Editing a nanobody against a Rhodobacterales response regulator

The target, a two-component response regulator from Rhodobacterales: MTTVAIVEDEAILALDMADLCEASGCRVLGLAASAQQASVCFVGVEPEILITDMDLAEGSNGVEVVEILRRRWPGIRVIFVTAATSPGKLDLIRSARPARILAKPVCPSELAKALRALAPAST

The starting binder, a nanobody: EVQLVESGGGQVETGGSLRLSCQASGSIFNSSILAWFRQRPGKEREFVATIFNYSGDTTYGSSVKGRFTISRDNAKSTVYLQMNSLKPEDTAVYYCYALRGKRESWGQGTQVTVSS

Computed backbone of the complex, before any changes:
């Protein structure tokens, strides 16, 4: 069962994405709203997939989340789900080399497709 | 509100080196991701390098990797771009960039010209 970490400071969206991940057969390890929370939330079980927004709480962003989690788990696959449209933010997202970038509002079928494509077990 | 002031641009021959500096204003420098971007003549602005605020880890654009080094001095609230083995295609306006949470700040840009 593929493990997923979700980092999103909009609580309703975080819960919606968690529901979609579980409906897709993933185990959601938890929800964090900031890079600081993510650094302590996901310490016990490897997150195989990270879903993160770029703009987060507590003066943090999704590129910081990727940095923190990839140091411990270099193989983590990253999905950005974001409304970030500025050239600077988009280029920083690309510098983090995500496997997918999905636009908000998130399309459930696009998220499910991304989760299926990135699961460690092949079809 | 972070104000960014770039310096160190100028003219240099192919194969030469330059060091760009960007001094940030305000108390939030240490909590910002810092980066350099550039805009080459007739091109869109492109990513050059970033340095992360928690670990100090760095990432580079493919065209500059191995030649450019980004670094920061937190005591001076300054980010640097050391540019070595410069090529004519590195000619651009170089912009300092800071991101803290949702807030991005851009410097005014400094011209780097590499003569062949």
């Amino acid at each position: 069962m593929t493990t997923v970490a979700i980092v999103e400071d909009e609580a309703i969206l975080a819960l919606d994405m968690a529901d979609l991940c579980e409906a897709s057969g993933c185990r959601v390890l938890g929800l964090a709203a900031s890079a600081q929370q993510a650094s302590v939330c996901f310490v016990g079980v490897e997150p195989e997939i990270l879903i993160t927004d770029m703009d987060l709480a507590e003066g943090s962003n999704g590129v910081e989340v990727v940095e923190i989690l990839r140091r411990r788990w270099p193989g983590i696959r990253v999905i950005f789900v974001t409304a970030a449209t500025s050239p600077g933010k988009l280029d920083l997202i690309r510098s983090a080399r995500p496997a997918r970038i999905l636009a908000k509002p998130v399309c459930p079928s696009e998220l499910a497709k991304a989760l299926r494509a990135l699961a460690p077990a092949s079809t | 509100e972070v104000q960014l002031v770039e310096s160190g641009g100028g003219q240099v021959e192919t194969g030469g080196s330059l060091r760009l500096s960007c001094q940030a204003s305000g108390s939030i420098f240490n909590s910002s991701i810092l980066a350099w971007f550039r805009q080459r003549p007739g091109k869109e602005r492109e990513f050059v390098a970033t340095i992360f605020n928690y670990s100090g880890d760095t990432t580079y654009g493919s065209s500059v990797k191995g030649r450019f080094t980004i670094s920061r001095d937190n005591a001076k609230s300054t980010v640097y771009l050391q540019m070595n083995s410069l090529k004519p295609e590195d000619t651009a306006v170089y912009y300092c960039y800071a991101l803290r949470g949702k807030r991005e700040s851009w410097g005014q840009g400094t011209q780097v010209t590499v003569s062949s």

The site centres on two helical stretches of the target, one bearing Val63, Glu64, Glu67, Ile68 and Arg71, the other Gly88, Lys89, Asp91, Leu92, Ser95 and Ala96. The binder meets them with all three CDR loops and part of its framework. Numbering is sequential along each chain and follows no antibody scheme.

All structures and binding outcomes here are computed predictions, and none is measured in an assay. Each trial edits the binder's best version so far, called the template, and is compared with it.

Trial 1. Binder Phe52 rests on target Val63 and Glu67, Thr59 on target Ser95, and Lys102 touches target Asp55 and Lys89. What do F52M, T59N and K102R do?

Result: Predicted binding is essentially unchanged, and the template stays. Met52 keeps the old packing, Asn59 hydrogen-bonds to the target's Ser95 backbone, and Arg102 forms a salt bridge with target Asp9. The contacts do not explain why the added bonds bring no gain.

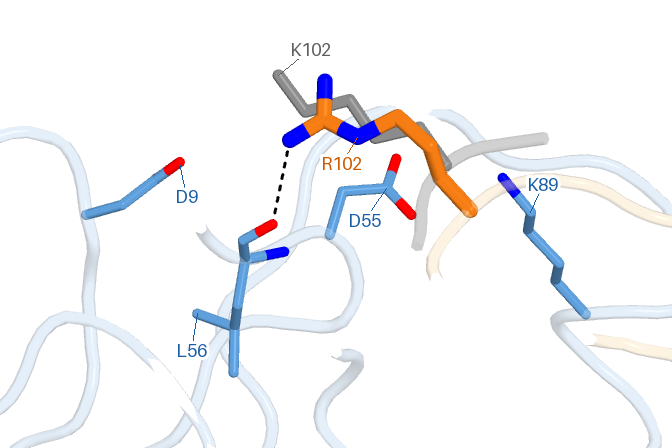
K102R beside target Asp9, Asp55 and Lys89, with the old side chain gray, the new one orange and target residues blue. In every panel, a dashed line is a polar contact in that particular model; the text follows the consensus of the predictions, so the two can differ.

Trial 2. In CDR2, Ser55 hydrogen-bonds to target Glu67 and lies against Arg71, while binder Thr59 touches target Ser95. How do S55H and T59G fare?

Result: The pair is predicted to be very damaging, and the binder cannot be placed reliably. Histidine may crowd the space beside Glu67, or glycine may loosen the loop.

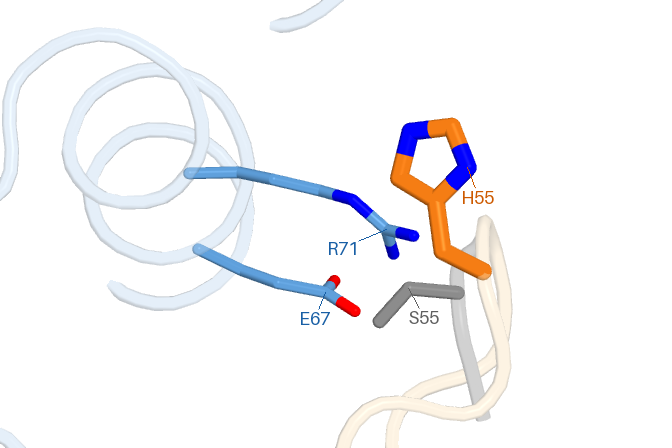
S55H with target Glu67 and Arg71.

Trial 3. Ile33 in CDR1 covers target Val63 and Leu92, and Lys102 in CDR3 meets target Asp55 and Lys89. What follows from I33S with K102R?

Result: These edits are predicted to be tolerated, without a gain, and are not kept. Ser33 only grazes target Glu64, while Arg102 forms salt bridges with target Asp9 and Asp55. Either the isoleucine's packing is dispensable or the bridges make up for it.

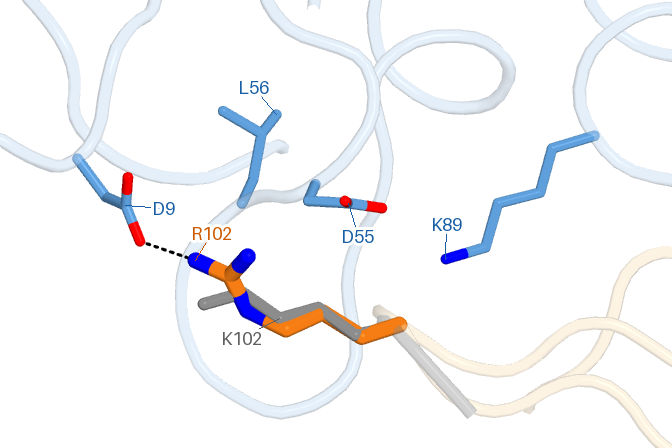
K102R among target Asp9, Asp55, Leu56 and Lys89.

Trial 4. Within CDR2, Phe52 lies on target Val63 and Glu67, Asn53 hydrogen-bonds to target Glu64, and Ser55 contacts target Glu67 and Arg71. What is the effect of F52Y, N53K and S55T?

Result: Predicted binding is improved, and this variant becomes the template. Tyr52 keeps the ring's packing and adds hydrogen bonds to target Ser95 and the backbone of Ser95 and Ala96. Lys53 forms a salt bridge with target Glu64, and Thr55 retains the bonds to target Glu67 while also packing against it. Each edit plausibly helps by extending an existing interaction, but their shares cannot be separated.

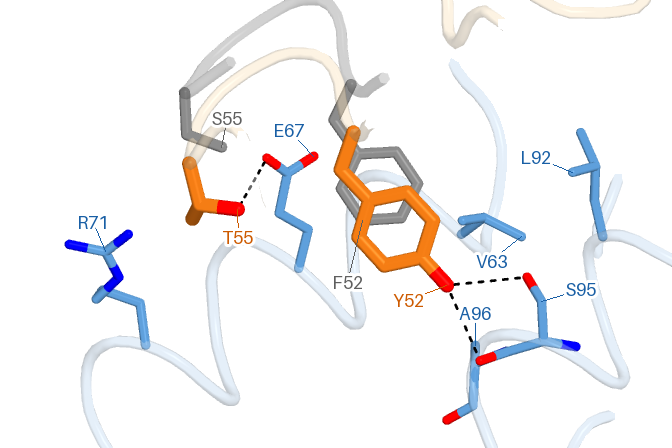
F52Y and S55T with target Val63, Glu67, Arg71, Ser95 and Ala96.

Trial 5. Binder Tyr54 spans target Glu64, Glu67 and Ile68. In CDR3, Leu99 sits against target Lys89 and Leu92, and Lys102 against target Asp55 and Lys89. How does a variant with Y54F, L99M and K102R compare?

Result: It is far inferior by the score, with no dependable model of the complex. Since K102R appears in tolerated variants, suspicion falls on the lost tyrosine hydroxyl or the more flexible methionine.

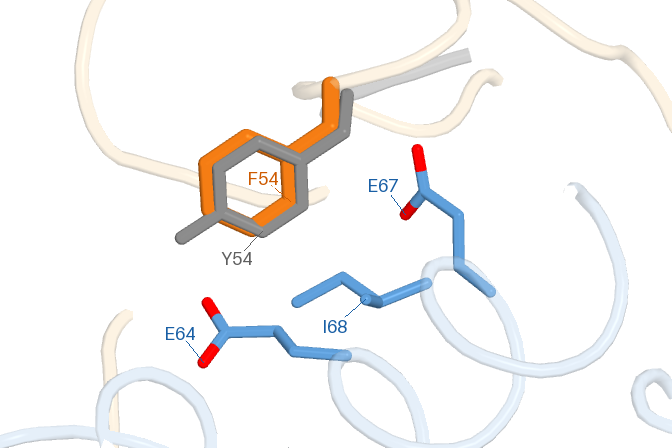
Y54F with target Glu64, Glu67 and Ile68.

Trial 6. Binder Ile33 and Leu99 both touch target Leu92, and also reach target Val63 and Lys89, respectively. What happens with I33D and L99M?

Result: Predicted binding is greatly reduced, and the binder's position is uncertain. A carboxylate beside hydrophobic residues is probably costly, though L99M, shared with trial 5, could also be responsible.

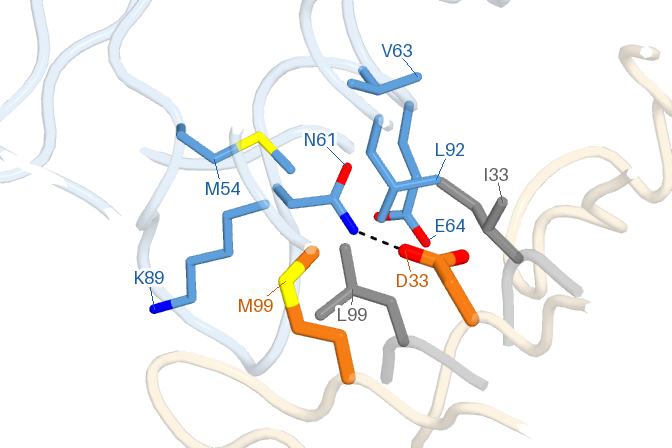
L99M and I33D near target Val63, Glu64, Lys89 and Leu92.

Trial 7. Binder Tyr54 lies across target Glu64, Glu67 and Ile68, and the backbone of Gly101 in CDR3 bonds to target Asn61. Where do Y54T and G101A lead?

Result: They are predicted to be highly damaging, and no clear binding arrangement emerges. Threonine may be too short to replace the ring, or the loop may need a conformation that only glycine adopts easily.

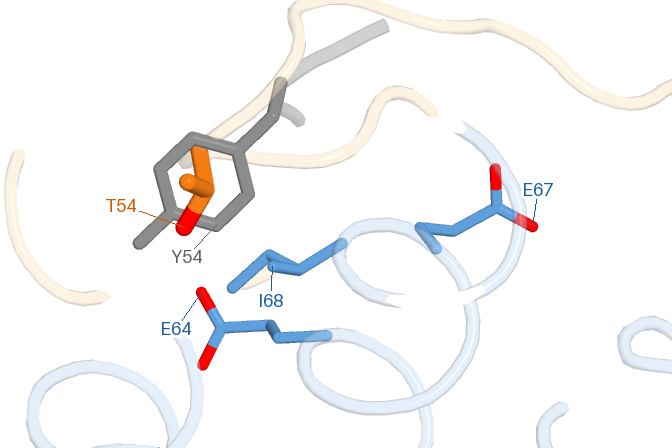
Y54T with target Glu64, Glu67 and Ile68.

Trial 8. Ser31 in CDR1 brushes target Glu64, and binder Thr59 rests on target Ser95. What do S31Q and T59N bring?

Result: The variant is superior by the score, and both edits enter the template. Gln31 still only brushes Glu64, while Asn59 adds a hydrogen bond to the Ser95 backbone. That bond may help, but it also forms in trial 1 without a net gain, so the credit is unsettled.

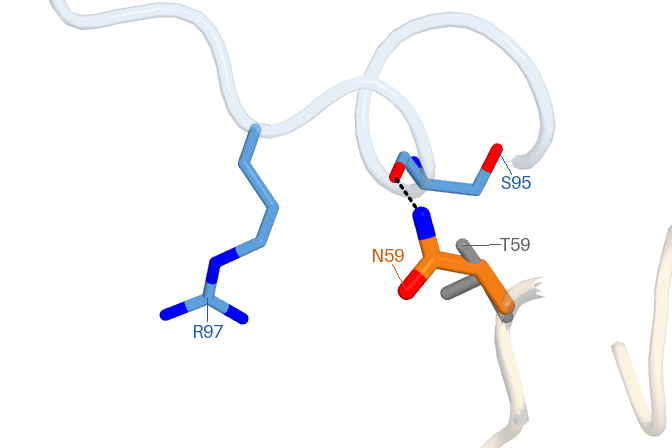
T59N with target Ser95 and Arg97.

Trial 9. Binder Ile33 now touches target Val63, Glu64 and Leu92. Glu104 in CDR3 hydrogen-bonds to target Ser86 and leans on Lys89. What comes of I33L and E104D?

Result: Predicted binding is sharply reduced. Leu33 keeps only the Leu92 contact and Asp104 only the Ser86 bond, while binder Tyr52 loses its bond to the target's Ser95 backbone. Different branching and a shorter acid may shift how the whole binder sits.

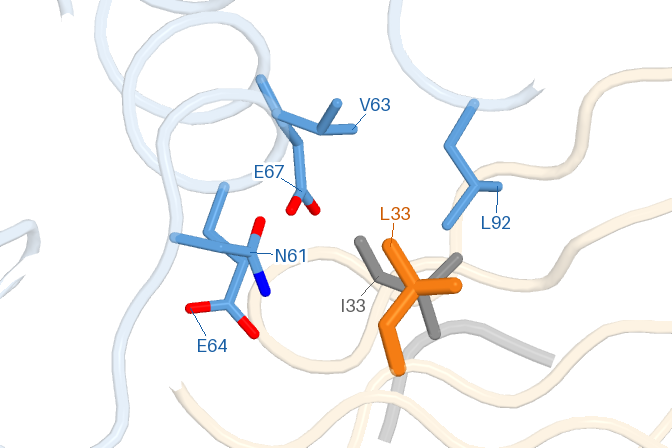
I33L near target Val63, Glu64 and Leu92.

Trial 10. Binder Tyr52 covers target Val63 and Glu67 and bonds to Ser95, while binder Leu99 meets target Lys89 and Leu92. How do Y52V and L99H perform?

Result: This pair is far inferior by the score and yields no trustworthy placement. Valine lacks tyrosine's reach and hydroxyl, and histidine puts a polar ring beside Leu92, so either could be the cause.

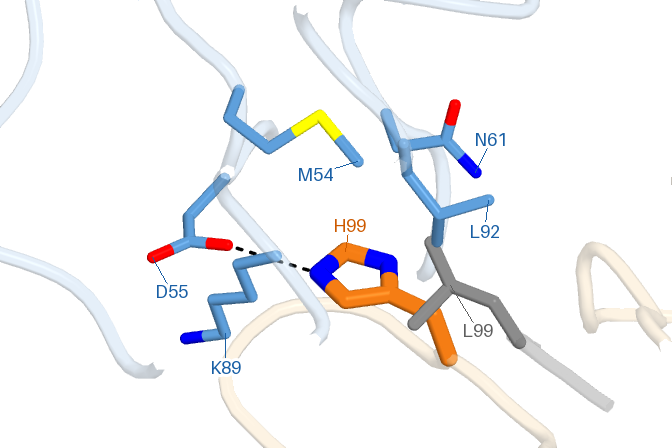
L99H with target Asn61, Lys89 and Leu92.

Trial 11. Binder Ile33 contacts target Val63, Glu64 and Leu92, and Tyr97 in CDR3 lies over target Gly88 and Leu92. What about I33Y with Y97K?

Result: The edits are predicted to be severely damaging, leaving the contacts undetermined. Tyrosine may be too bulky at position 33, and lysine probably covers the surface at Gly88 less well than a flat ring.

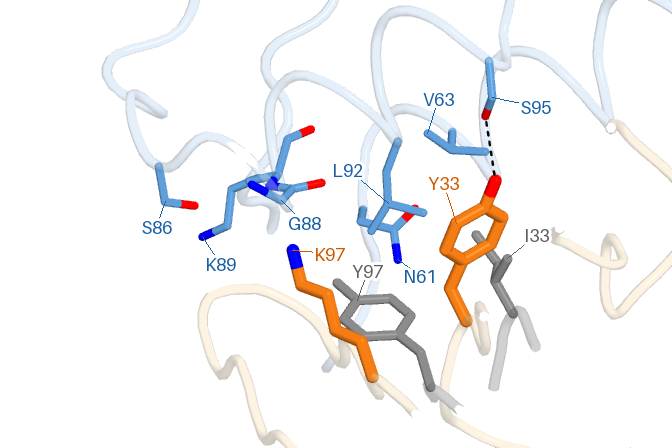
I33Y and Y97K near target Val63, Gly88, Lys89 and Leu92.

Trial 12. Binder Tyr54 rests on target Glu64, Glu67 and Ile68, and binder Asn59 bonds to the target's Ser95 backbone. What do Y54H and N59S change?

Result: They are predicted to be advantageous and are carried forward. His54 preserves the ring contacts and adds a hydrogen bond to Glu64, while Ser59 keeps the Ser95 bond. Binder Asp57 also gains a salt bridge with target Arg71. A smaller, polar ring may let CDR2 fit this helix more closely, though neither edit is tested alone.

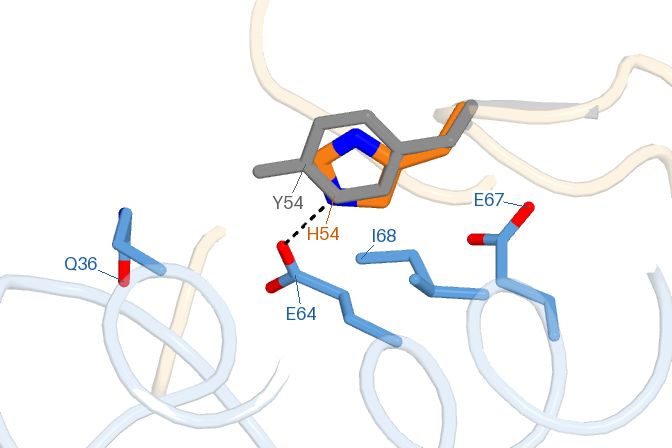
Y54H with target Gln36, Glu64, Glu67 and Ile68.

Trial 13. Binder Thr55 hydrogen-bonds to target Glu67 and Arg71, Asp57 pairs with that arginine, and Ser59 bonds to target Ser95. What is the outcome of T55E, D57Q and S59Q?

Result: Predicted binding is much reduced. Glu55 takes over the Arg71 salt bridge but loses the Glu67 bonds, Gln57 scarcely reaches the target, and Gln59 bonds to target Arg97. Binder Tyr52 and Lys53 also lose hydrogen bonds, suggesting that an acid beside Glu67 may displace the loop.

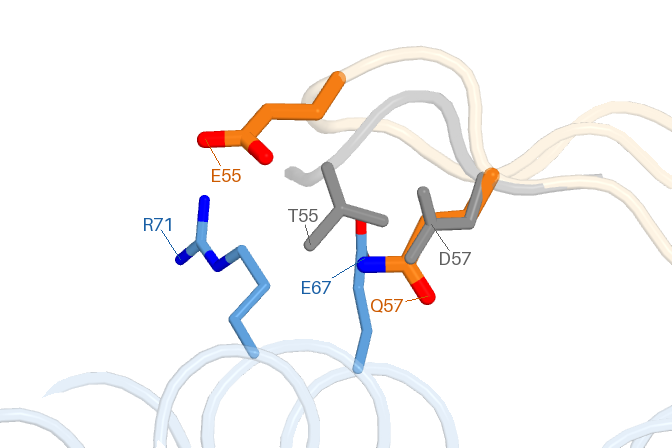
T55E and D57Q with target Glu67 and Arg71.

Trial 14. Binder Tyr52 reaches from target Val63 and Glu67 to Ser95 and Ala96, and binder His54 bonds to target Glu64. How do Y52L and H54R turn out?

Result: By the score, the variant is greatly inferior. Leu52 touches only Glu67, and Arg54, despite its positive charge, loses Glu64. The salt bridge from binder Asp57 disappears too. Ring shape seems to matter here more than hydrophobicity or charge alone.

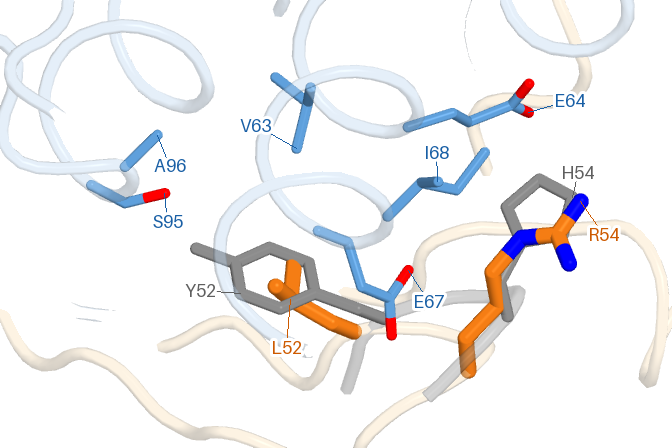
H54R and Y52L with target Val63, Glu64, Glu67, Ile68 and Ser95.

Trial 15. Binder Ile33 and Thr50 both touch target Leu92, and binder Tyr52 bonds to target Ser95 and Ala96. What do I33D, T50S and Y52F do together?

Result: The combination is predicted to be very damaging. Asp33 sits near the like charge of target Glu67, Ser50 bonds to Ser95, and Phe52 packs broadly without tyrosine's hydrogen bonds. Binder His54 also loses target Glu64. Repulsion and the missing hydroxyl are both plausible causes.

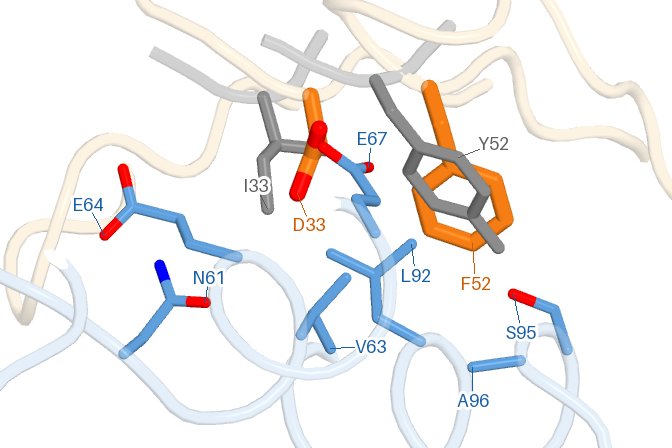
Y52F and I33D among target Val63, Glu67, Leu92, Ser95 and Ala96.

Trial 16. Binder Ser59 bonds to target Ser95, while binder Lys102 lies against target Asp55 and bonds through its backbone to Lys89. What follows from S59F and K102G?

Result: Predicted binding is heavily reduced, and the model of the complex is unreliable. Phenylalanine may be too large and cannot make serine's bond, while glycine may leave CDR3 too mobile.

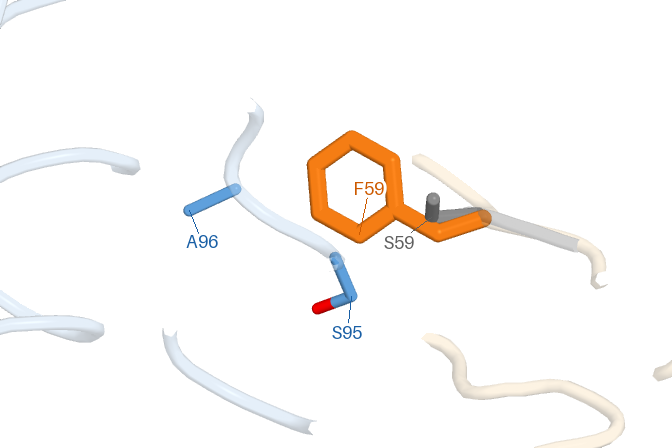
S59F, overlaid on the template's pose, with target Ser95 and Ala96.

Trial 17. The hydroxyl of binder Thr55 bonds to target Glu67, and binder Asp57 pairs with target Arg71. How do T55I and D57N compare?

Result: The variant is inferior by the score, though less drastically than the previous one. Ile55 keeps its packing and backbone bond at Glu67 but has no hydroxyl, and Asn57 makes no lasting contact. The lost polar interactions probably account for the decline.

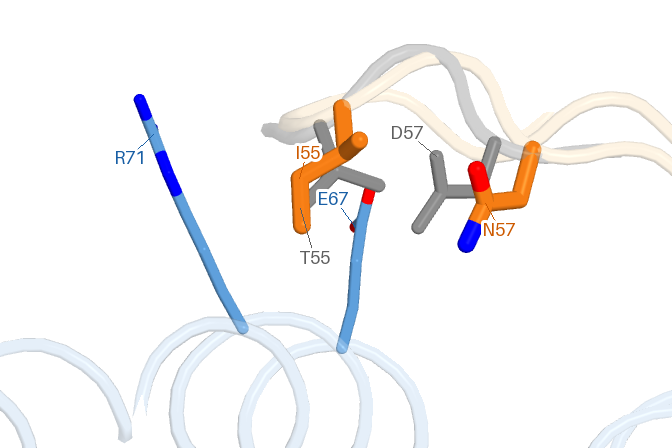
T55I and D57N with target Glu67 and Arg71.

Trial 18. Binder Tyr52 bonds to target Ser95 and Ala96, Thr55 to target Glu67 and Arg71, and Gly101 to target Asn61. What happens with Y52D, T55V and G101P?

Result: Predicted binding is greatly reduced, with no credible placement of the binder. An acid near Glu67, the loss of threonine's hydroxyl and a proline constraining CDR3 could each contribute.

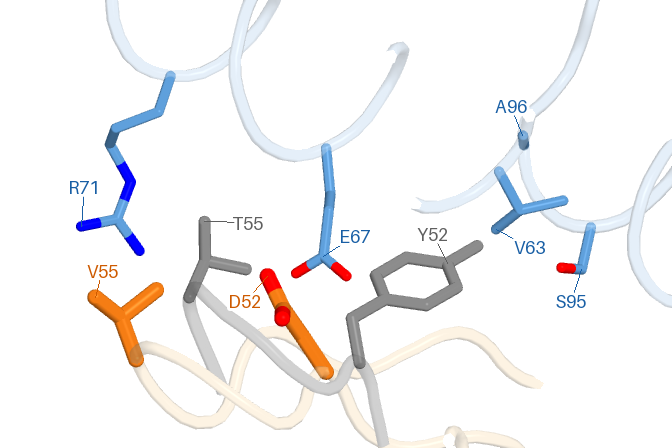
Y52D and T55V, overlaid on the template's pose, with target Val63, Glu67, Arg71 and Ser95.

The best design is the template from trial 12, far superior to the start by the score. It carries S31Q, F52Y, N53K, Y54H, S55T and T59S: EVQLVESGGGQVETGGSLRLSCQASGSIFNQSILAWFRQRPGKEREFVATIYKHTGDTSYGSSVKGRFTISRDNAKSTVYLQMNSLKPEDTAVYYCYALRGKRESWGQGTQVTVSS

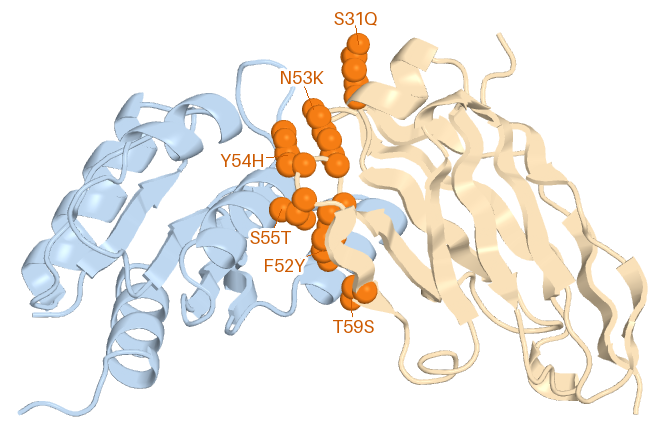
The whole final complex, with the target pale blue, the binder pale orange and side chains that differ from the start as orange spheres.

What does this target want from a binder? The predictions favor a CDR2 that matches the target's charged helix residue by residue. Binder position 52 is best served by tyrosine, whose ring covers target Val63 and Glu67 while its hydroxyl reaches Ser95 and Ala96. A lysine at 53 and a hydrogen-bonding ring at 54 suit target Glu64, a small hydroxyl side chain at 55 suits target Glu67, an acid at 57 suits target Arg71, and a small polar residue at 59 suits target Ser95.

On the other helix, the favored designs keep binder Ile33, Thr50, Tyr97 and Leu99 around target Leu92, with framework Phe37 and Phe47 against target Asp91. In CDR3 they retain Gly101, a long basic side chain at 102 and Glu104.

The predictions disfavor acids at binder positions 33, 52 and 55, loss of the rings at 52, 54 or 97, and replacement of Leu99 or Gly101. Even conservative edits can be costly, and an extra salt bridge does not ensure better predicted binding. Because every trial combines edits, these preferences for single positions remain inferences.